# Reshaping a nanobody against a Thermococcus DUF2283 protein

Our target was a DUF2283 domain-containing protein from Thermococcus, or possibly one domain of it. The site lay mostly on beta strands, where acidic side chains mingled with aromatic and aliphatic ones.

The target sequence: MENNVKIIDYDPLGDSLFVRIPEGEYESSVQLDDIILDMGRINSKPGVIGLEILDASKKFKISPYLLSRGVQELHAEIKIGKKEIVVSVFIRVLQRGKRKEDRMEFLASNQGLPPLNAMI

The starting nanobody: QVQLQESGGGLVQAGGSLKLSCTASGLTFSSYAMGWFRQIARKKREFVASINSDGGSTNYLDSVKGRFIISRDDAKNTLYLQMNSLKPEDTAVYYCAANARDIPSSREFRYIYWGQGTQVTVSS

This is the structural model for those sequences.
């Protein structure tokens, strides 16, 4: 039961929200509409080592200012099945001392990734 | 194995110029966005400049705009940083970095591969 440190970063210029496991060994990236998955290895095992959400302020209806300063939590569950990929994202931001939460689900066709379930 | 190796650092007088190089191996250099970062003593590493794979998109730290020029030579697998009108505030260790995606980001955590750094010292 290893707890991997993760990095959460928002780029206001590109309006993208990024999560990365720094010790992961990068192998490839797959873009699924407005989601990019970074595939690789964690302790020599296949996994998802990164996630980027494009147009994040529009997707979550959270301003770039709040995304830059106020992200409290960001979690994603990635389910790569034979035919479909489901990415379930939870975000919590702090706005004027109040917590705002949102959940989003992204669906895509699987076009050749081996089945895998991951949390990031 | 991907390796990035910086060179061209050194001691220079204020107002002077210096050109840094970063030679890449173990990757298809022409597919990568590249960046320069620097670490001033006792400060967090900061973005300096970035360039996408075809050179069509560049970004600069505001304080270096007009003085520094990022460029690349894909035939030589080499990234450059021309630094002009150097100031003592530019004293830092300069790092070359590569982003596996072709996005010339100012965000250090987008960059997967890093060099070991080269010292630039600007005396007053």
């Amino acid at each position: 039961m290893e707890n991997n440190v993760k990095i959460i970063d928002y780029d206001p210029l590109g309006d993208s929200l990024f999560v990365r496991i720094p010790e992961g060994e990068y192998e490839s990236s797959v873009q699924l509409d407005d989601i990019i998955l970074d595939m690789g290895r964690i302790n020599s095992k296949p996994g998802v080592i990164g996630l980027e959400i494009l147009d994040a302020s529009k997707k979550f209806k959270i301003s770039p200012y709040l995304l830059s300063r106020g992200v409290q939590e960001l979690h994603a569950e990635i389910k790569i099945g034979k035919k479909e990929i489901v990415v379930s994202v939870f975000i919590r931001v702090l706005q004027r001392g109040k917590r705002k939460e949102d959940r989003m689900e992204f669906l895509a066709s699987n076009q050749g990734l081996p089945p895998l379930n991951a949390m990031i | 194995q991907v390796q990035l190796q910086e060179s061209g650092g050194g001691l220079v007088q204020a107002g002077g110029s210096l050109k840094l190089s970063c030679t890449a191996s173990g990757l298809t250099f022409s597919s990568y966005a590249m960046g320069w970062f620097r670490q001033i003593a006792r400060k967090k590493r900061e973005f300096v400049a970035s360039i996408n794979s075809d050179g069509g998109s560049t970004n600069y730290l505001d304080s270096v705009k007009g003085r520094f020029i990022i460029s690349r030579d894909d035939a030589k697998n080499t990234l450059y940083l021309q630094m002009n009108s150097l100031k003592p505030e530019d004293t830092a260790v300069y790092y070359c970095a590569a982003n596996a995606r072709d996005i010339p980001s100012s965000r250090e955590f987008r960059y997967i591969y890093w060099g070991q750094g080269t010292q630039v010292t600007v005396s007053s």

The structures here were all modelled, so every effect on binding is a prediction, not a measurement. Numbering runs sequentially along each chain, without an antibody scheme. Every swap fell in the nanobody's CDR3 loop, and each mutant was built on and compared with the best design so far, which we will call the reference.

## R101K and R107E

We began with the binder's Arg101, which lay against the target's Ile36 and formed salt bridges with Asp38 and Glu52, and its Arg107, which paired with Asp9, hydrogen-bonded to the Tyr10 backbone and rested on Asp11.

Predicted binding was sharply reduced, and no reliable pose emerged. Glutamate probably suited its acidic neighbours poorly, though the shorter lysine may also have contributed.

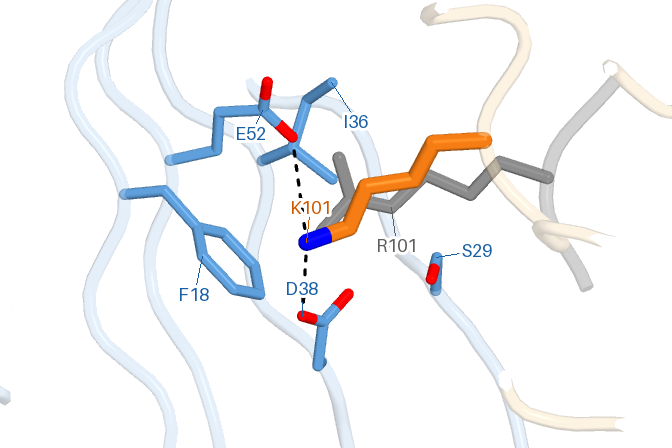
R101K is shown near Ile36, Asp38 and Glu52, with the old side chain gray, the new one orange and target residues blue. Each close-up shows one of several predicted models, with close polar atoms joined by dashes; only those that persist from model to model count as bonds in the text.

## R107H

This mutant changed only Arg107, the partner of the target's Asp9, Tyr10 and Asp11.

Predicted affinity decreased, and the pose was uncertain. Histidine is shorter and mostly neutral, so losing the salt bridge may have mattered in this starting loop.

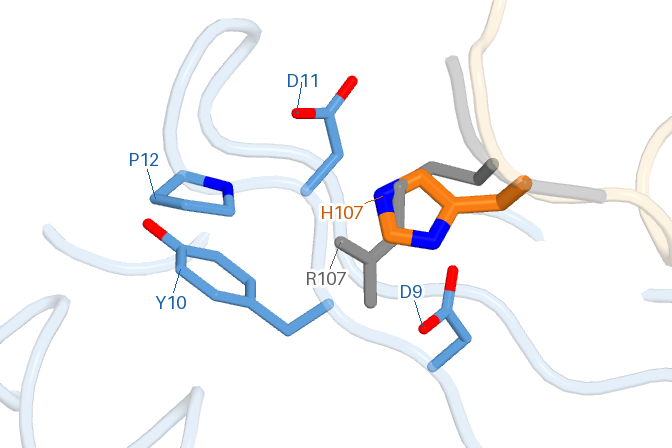
R107H is shown beside the target's Asp9, Tyr10 and Asp11.

## S106D and R110Y

The binder's Ser106 had no lasting contact. Its Arg110 formed salt bridges with the target's Asp9 and Glu52, hydrogen-bonded to Ser16 and lay on Phe18.

The modelled interface deteriorated badly, leaving no dependable placement. Together the swaps removed a positive charge and added a negative one, a likely handicap against these carboxylates.

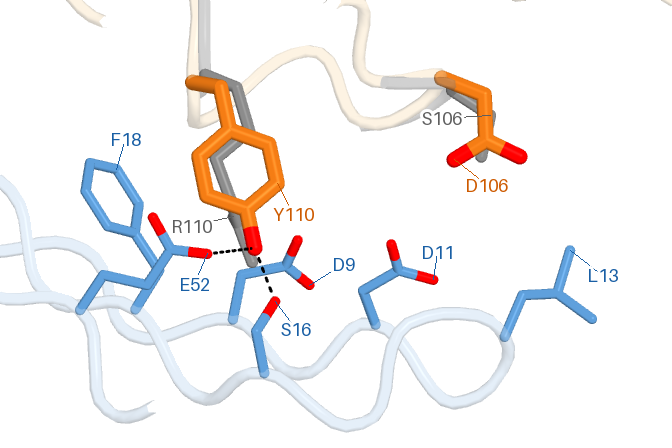
R110Y and S106D are shown with the target's Asp9, Asp11, Ser16, Phe18 and Glu52.

## S106D and R107L

Here the same swap at the uninvolved Ser106 accompanied replacement of Arg107, which reached the target's Asp9, Tyr10 and Asp11.

This mutant was expected to be a weaker binder, and its pose was unresolved. Leucine's side chain offers neither salt bridges nor hydrogen bonds, but its effect could not be separated from the aspartate's.

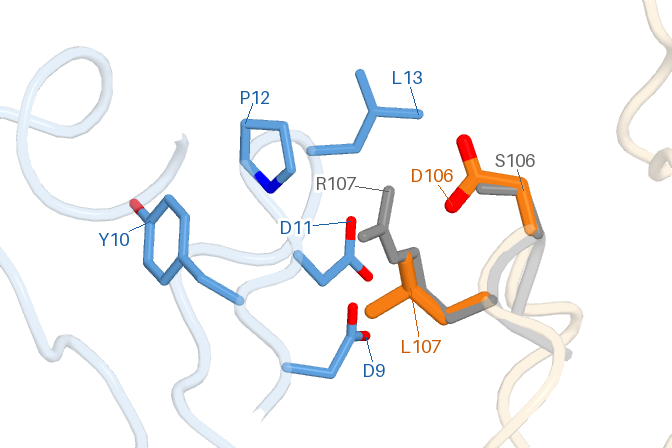
R107L and S106D are overlaid on the reference pose near the target's Asp9, Tyr10, Asp11 and Leu13.

## R107Y and F109W

Next, large aromatics replaced both Arg107, beside the target's Asp9, and Phe109, which leaned on its Ile7.

The predicted loss was large, with no trustworthy pose. Lost charge, added bulk or both could have been responsible.

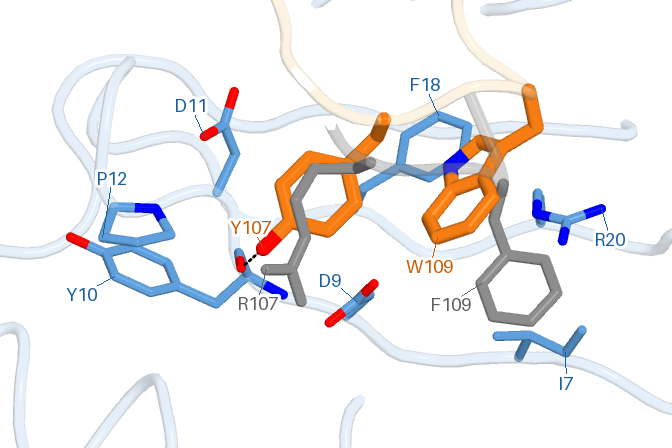
R107Y and F109W are shown with the target's Ile7, Asp9, Tyr10 and Asp11.

## A100L and S106G

The binder's Ala100 touched the target's Tyr26, while Ser106 made no regular contact.

The modelled interface improved, and this mutant became the reference. Leu100 reached Asp38 as well as Tyr26, Gly106 stayed clear of the target, and Arg110 gained hydrogen bonds to the backbone of Asp9 and Ser16. Leucine may have filled space better, or glycine may have let the loop settle; neither was tested alone.

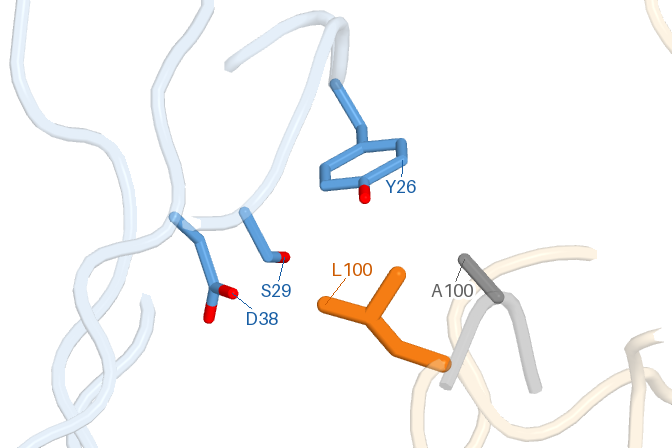
A100L is shown near the target's Tyr26, Ser29 and Asp38.

## F109N

In this reference, Phe109 rested against the target's Ile7 and Asp9, and its backbone hydrogen-bonded to Arg20.

Predicted affinity increased, so Asn109 was carried forward. It still touched Ile7 and Asp9, although the backbone bond was absent from this model. A small polar group may sit more comfortably beside Asp9, but the contacts did not explain the gain.

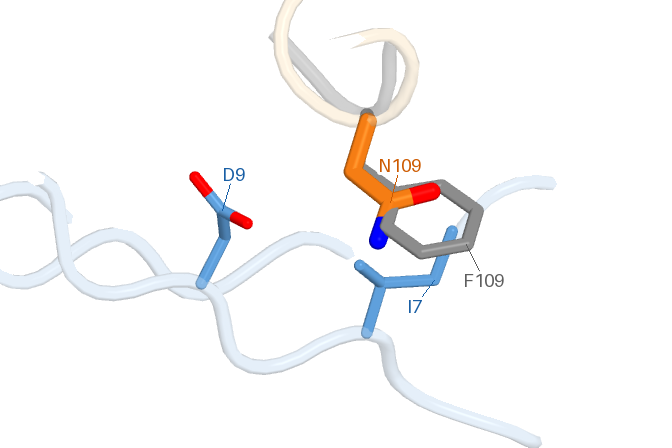
F109N is shown beside the target's Ile7 and Asp9.

## R101E and N109E

Glutamates replaced Arg101, which paired with the target's Asp38 and Glu52, and Asn109, which lay against Ile7 and Asp9.

A steep predicted loss followed, without a credible pose. Both positions had faced carboxylates, making repulsion a plausible cause at either.

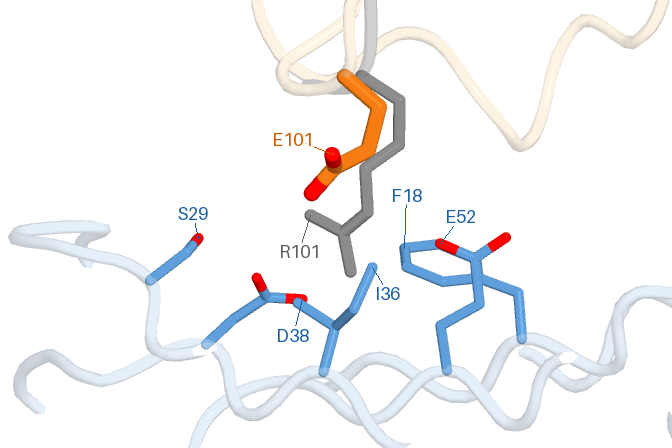
R101E is overlaid on the reference pose near the target's Ile36, Asp38 and Glu52.

## R110H and Y113N

The binder's Arg110 tied together the target's Asp9, Ser16, Phe18 and Glu52, whereas Tyr113 only grazed Tyr26.

Predicted binding was greatly reduced, and the nanobody could not be placed reliably. Histidine probably lacked the reach and charge for arginine's network, though Y113N may have shared the blame.

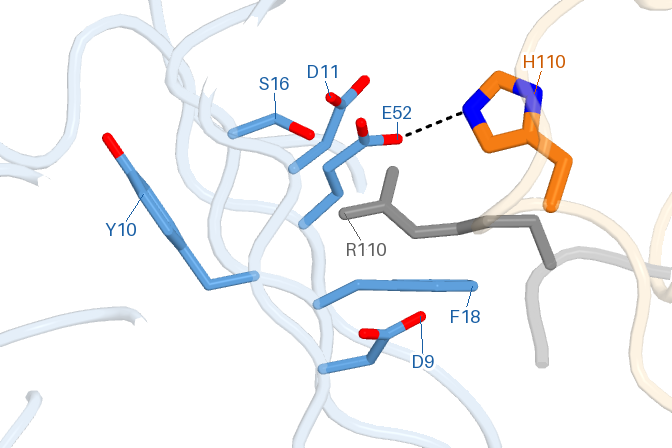
R110H is shown among the target's Asp9, Ser16, Phe18 and Glu52.

## R107H and Y113W

We returned to Arg107, still engaging the target's Asp9, Tyr10 and Asp11, and changed it along with Tyr113, at the edge of Tyr26.

Predicted binding was essentially unchanged, and the reference stayed. His107 hydrogen-bonded to Asp9 and touched Asp11, while Trp113 settled against Tyr26. The larger ring may have offset the lost salt bridge, or the revised loop may have tolerated histidine better than the original did.

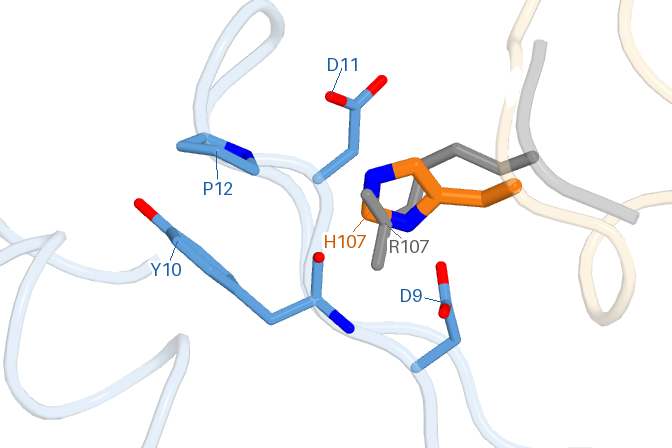
R107H is shown with the target's Asp9, Tyr10, Asp11 and Pro12.

## P104G

The binder's Pro104 had no persistent contact with the target.

Predicted affinity held about level, and the swap was not retained. Gly104 also stayed out of contact, although Leu100 now touched the target's Phe18. Extra flexibility alone apparently offered little.

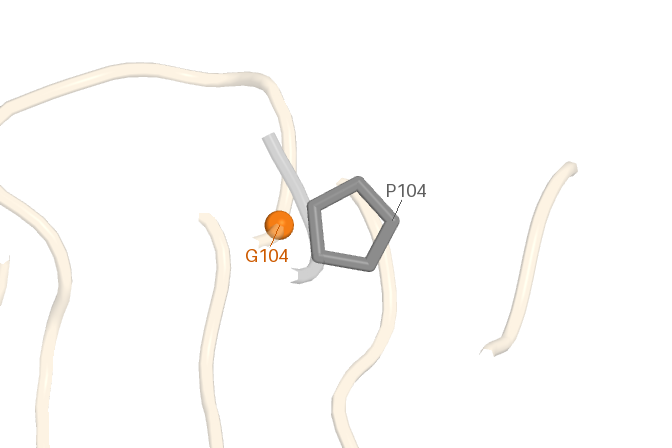
P104G is shown with no target residue close enough to draw.

## I103L and P104G

The glycine swap was then paired with a change at Ile103, which like Pro104 had no stable hold on the target.

The result was a predicted gain, and both swaps entered the reference. Leu103 brushed the target's Asp11, Ser16, Glu52 and Leu54, and the Gly104 backbone hydrogen-bonded to Asp11. Since glycine alone had been neutral, leucine seemed to matter, by itself or in partnership. Its different branching may have brought the loop closer, where glycine could offer the backbone NH that proline lacks.

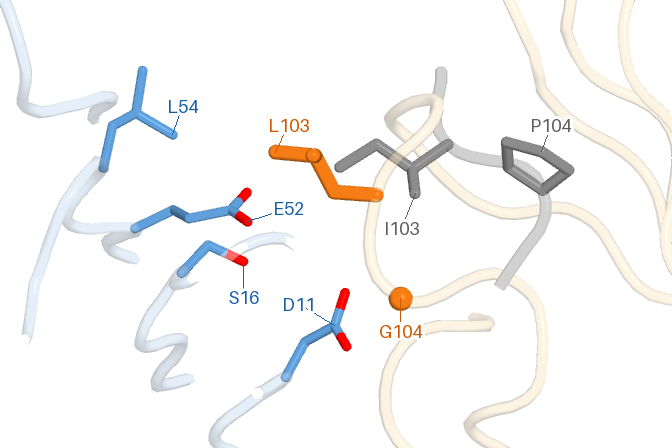
I103L and P104G are shown near the target's Asp11, Ser16, Glu52 and Leu54, with the old binder overlaid on the new pose.

## N109H

Asn109 now touched the target's Ile7 and Asp9, with a backbone hydrogen bond to Arg20.

The histidine mutant was expected to be a much weaker binder and had no convincing pose. Size alone was an unsatisfying explanation, since phenylalanine had fitted earlier versions of the loop. The cause remained unclear.

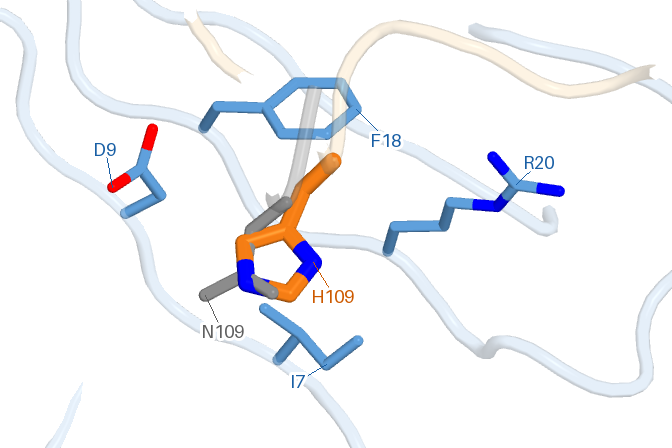
N109H is shown with the target's Ile7, Asp9, Phe18 and Arg20.

## R101Y and R110Y

Tyrosines replaced Arg101 and Arg110, which shared the target's Glu52 and paired with Asp38 and Asp9, respectively.

Predicted affinity decreased drastically, and the pose became uncertain. Aromatic rings presumably could not compensate for the missing charges, though we could not apportion the loss.

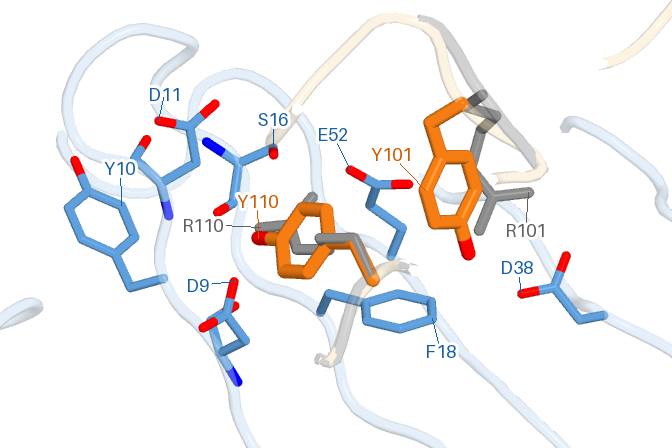
R101Y and R110Y are overlaid on the reference pose near the target's Asp9, Phe18, Asp38 and Glu52.

## L103I and R110K

This mutant restored isoleucine at Leu103, which skimmed the target around Asp11 and Leu54, and put lysine at Arg110, the partner of Asp9, Ser16, Phe18 and Glu52.

The modelled interface deteriorated severely. Lys110 kept Phe18 and the Glu52 salt bridge but lost Asp9 and Ser16, and Ile103 fell out of contact. Asn109 gained a hydrogen bond to Asp9, but Gly104 lost its bond to Asp11, Arg107 its packing against Asp9, and the binder's Ile112 its contact with Tyr26. Charge alone seemed insufficient without arginine's broad, hydrogen-bonding guanidinium group, although the reversion at 103 may also have hurt.

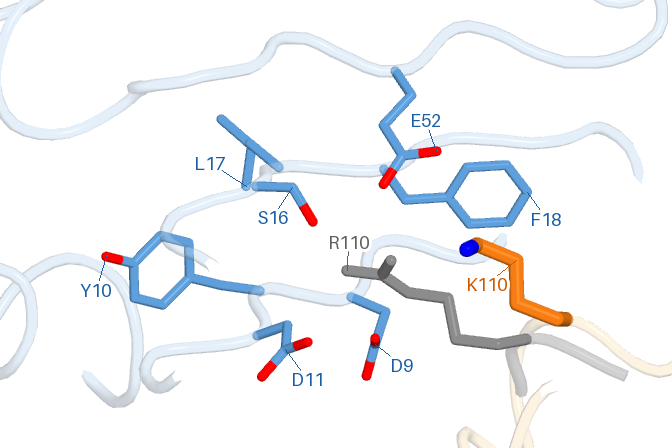
R110K is shown among the target's Asp9, Ser16, Phe18 and Glu52.

## Y111E and I112V

The binder's Tyr111 lightly touched the target's Arg20, and Ile112 lay against Arg20 and Tyr26.

Predicted binding was strongly reduced, with no well-defined pose. Valine may have covered less surface, and glutamate may have disturbed the loop or been repelled by the acidic site despite the nearby Arg20.

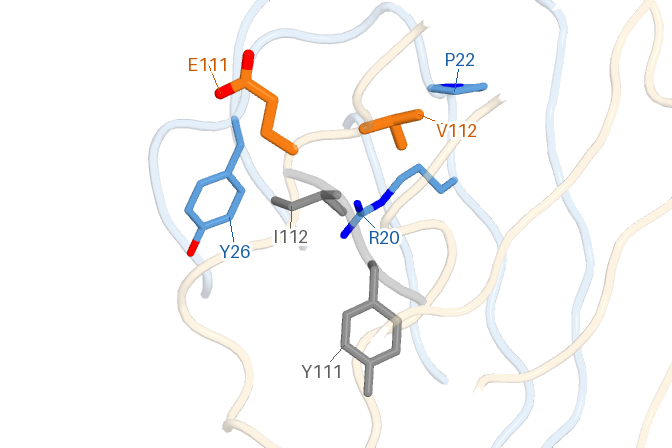
Y111E and I112V are shown near the target's Arg20, Pro22 and Tyr26.

## The overall design

The best design carried A100L, I103L, P104G, S106G and F109N. It had a confidently modelled interface and was expected to be a far stronger binder than the starting nanobody.

Its sequence: QVQLQESGGGLVQAGGSLKLSCTASGLTFSSYAMGWFRQIARKKREFVASINSDGGSTNYLDSVKGRFIISRDDAKNTLYLQMNSLKPEDTAVYYCAANLRDLGSGRENRYIYWGQGTQVTVSS

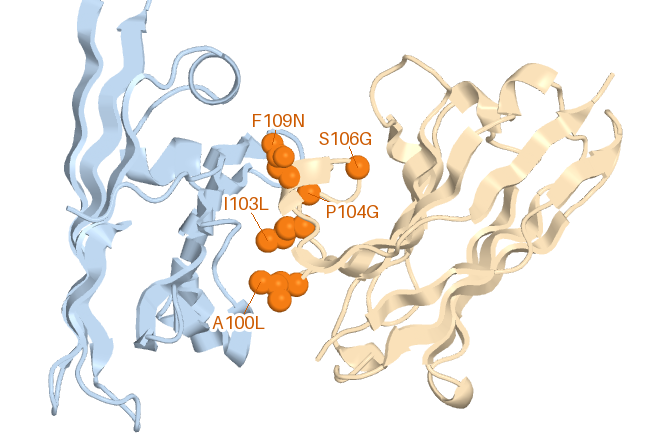
The whole final complex is shown with the target pale blue, the binder pale orange and the changed side chains as orange spheres.

## What this target wants

The predictions favored arginines facing the target's acidic residues: Arg101 at Asp38 and Glu52, Arg110 between Asp9 and Glu52 over Phe18, and Arg107 at Asp9 and the Tyr10 backbone. Every mutant replacing Arg101 or Arg110 showed a large predicted loss, though each carried a second swap. Position 107 was more forgiving, accepting histidine in a revised loop with Trp113.

Around these charges, the models favored aliphatic Leu100 and Ile112 against the target's Tyr26, a small, neutral Asn109 beside Ile7 and Asp9, and Leu103 paired with Gly104, whose backbone reached Asp11. Gly106 accompanied a predicted gain without touching the target. The predictions argued against adding acidic residues to CDR3, trading its arginines for tyrosine, relying on lysine to imitate them, or placing histidine at 109.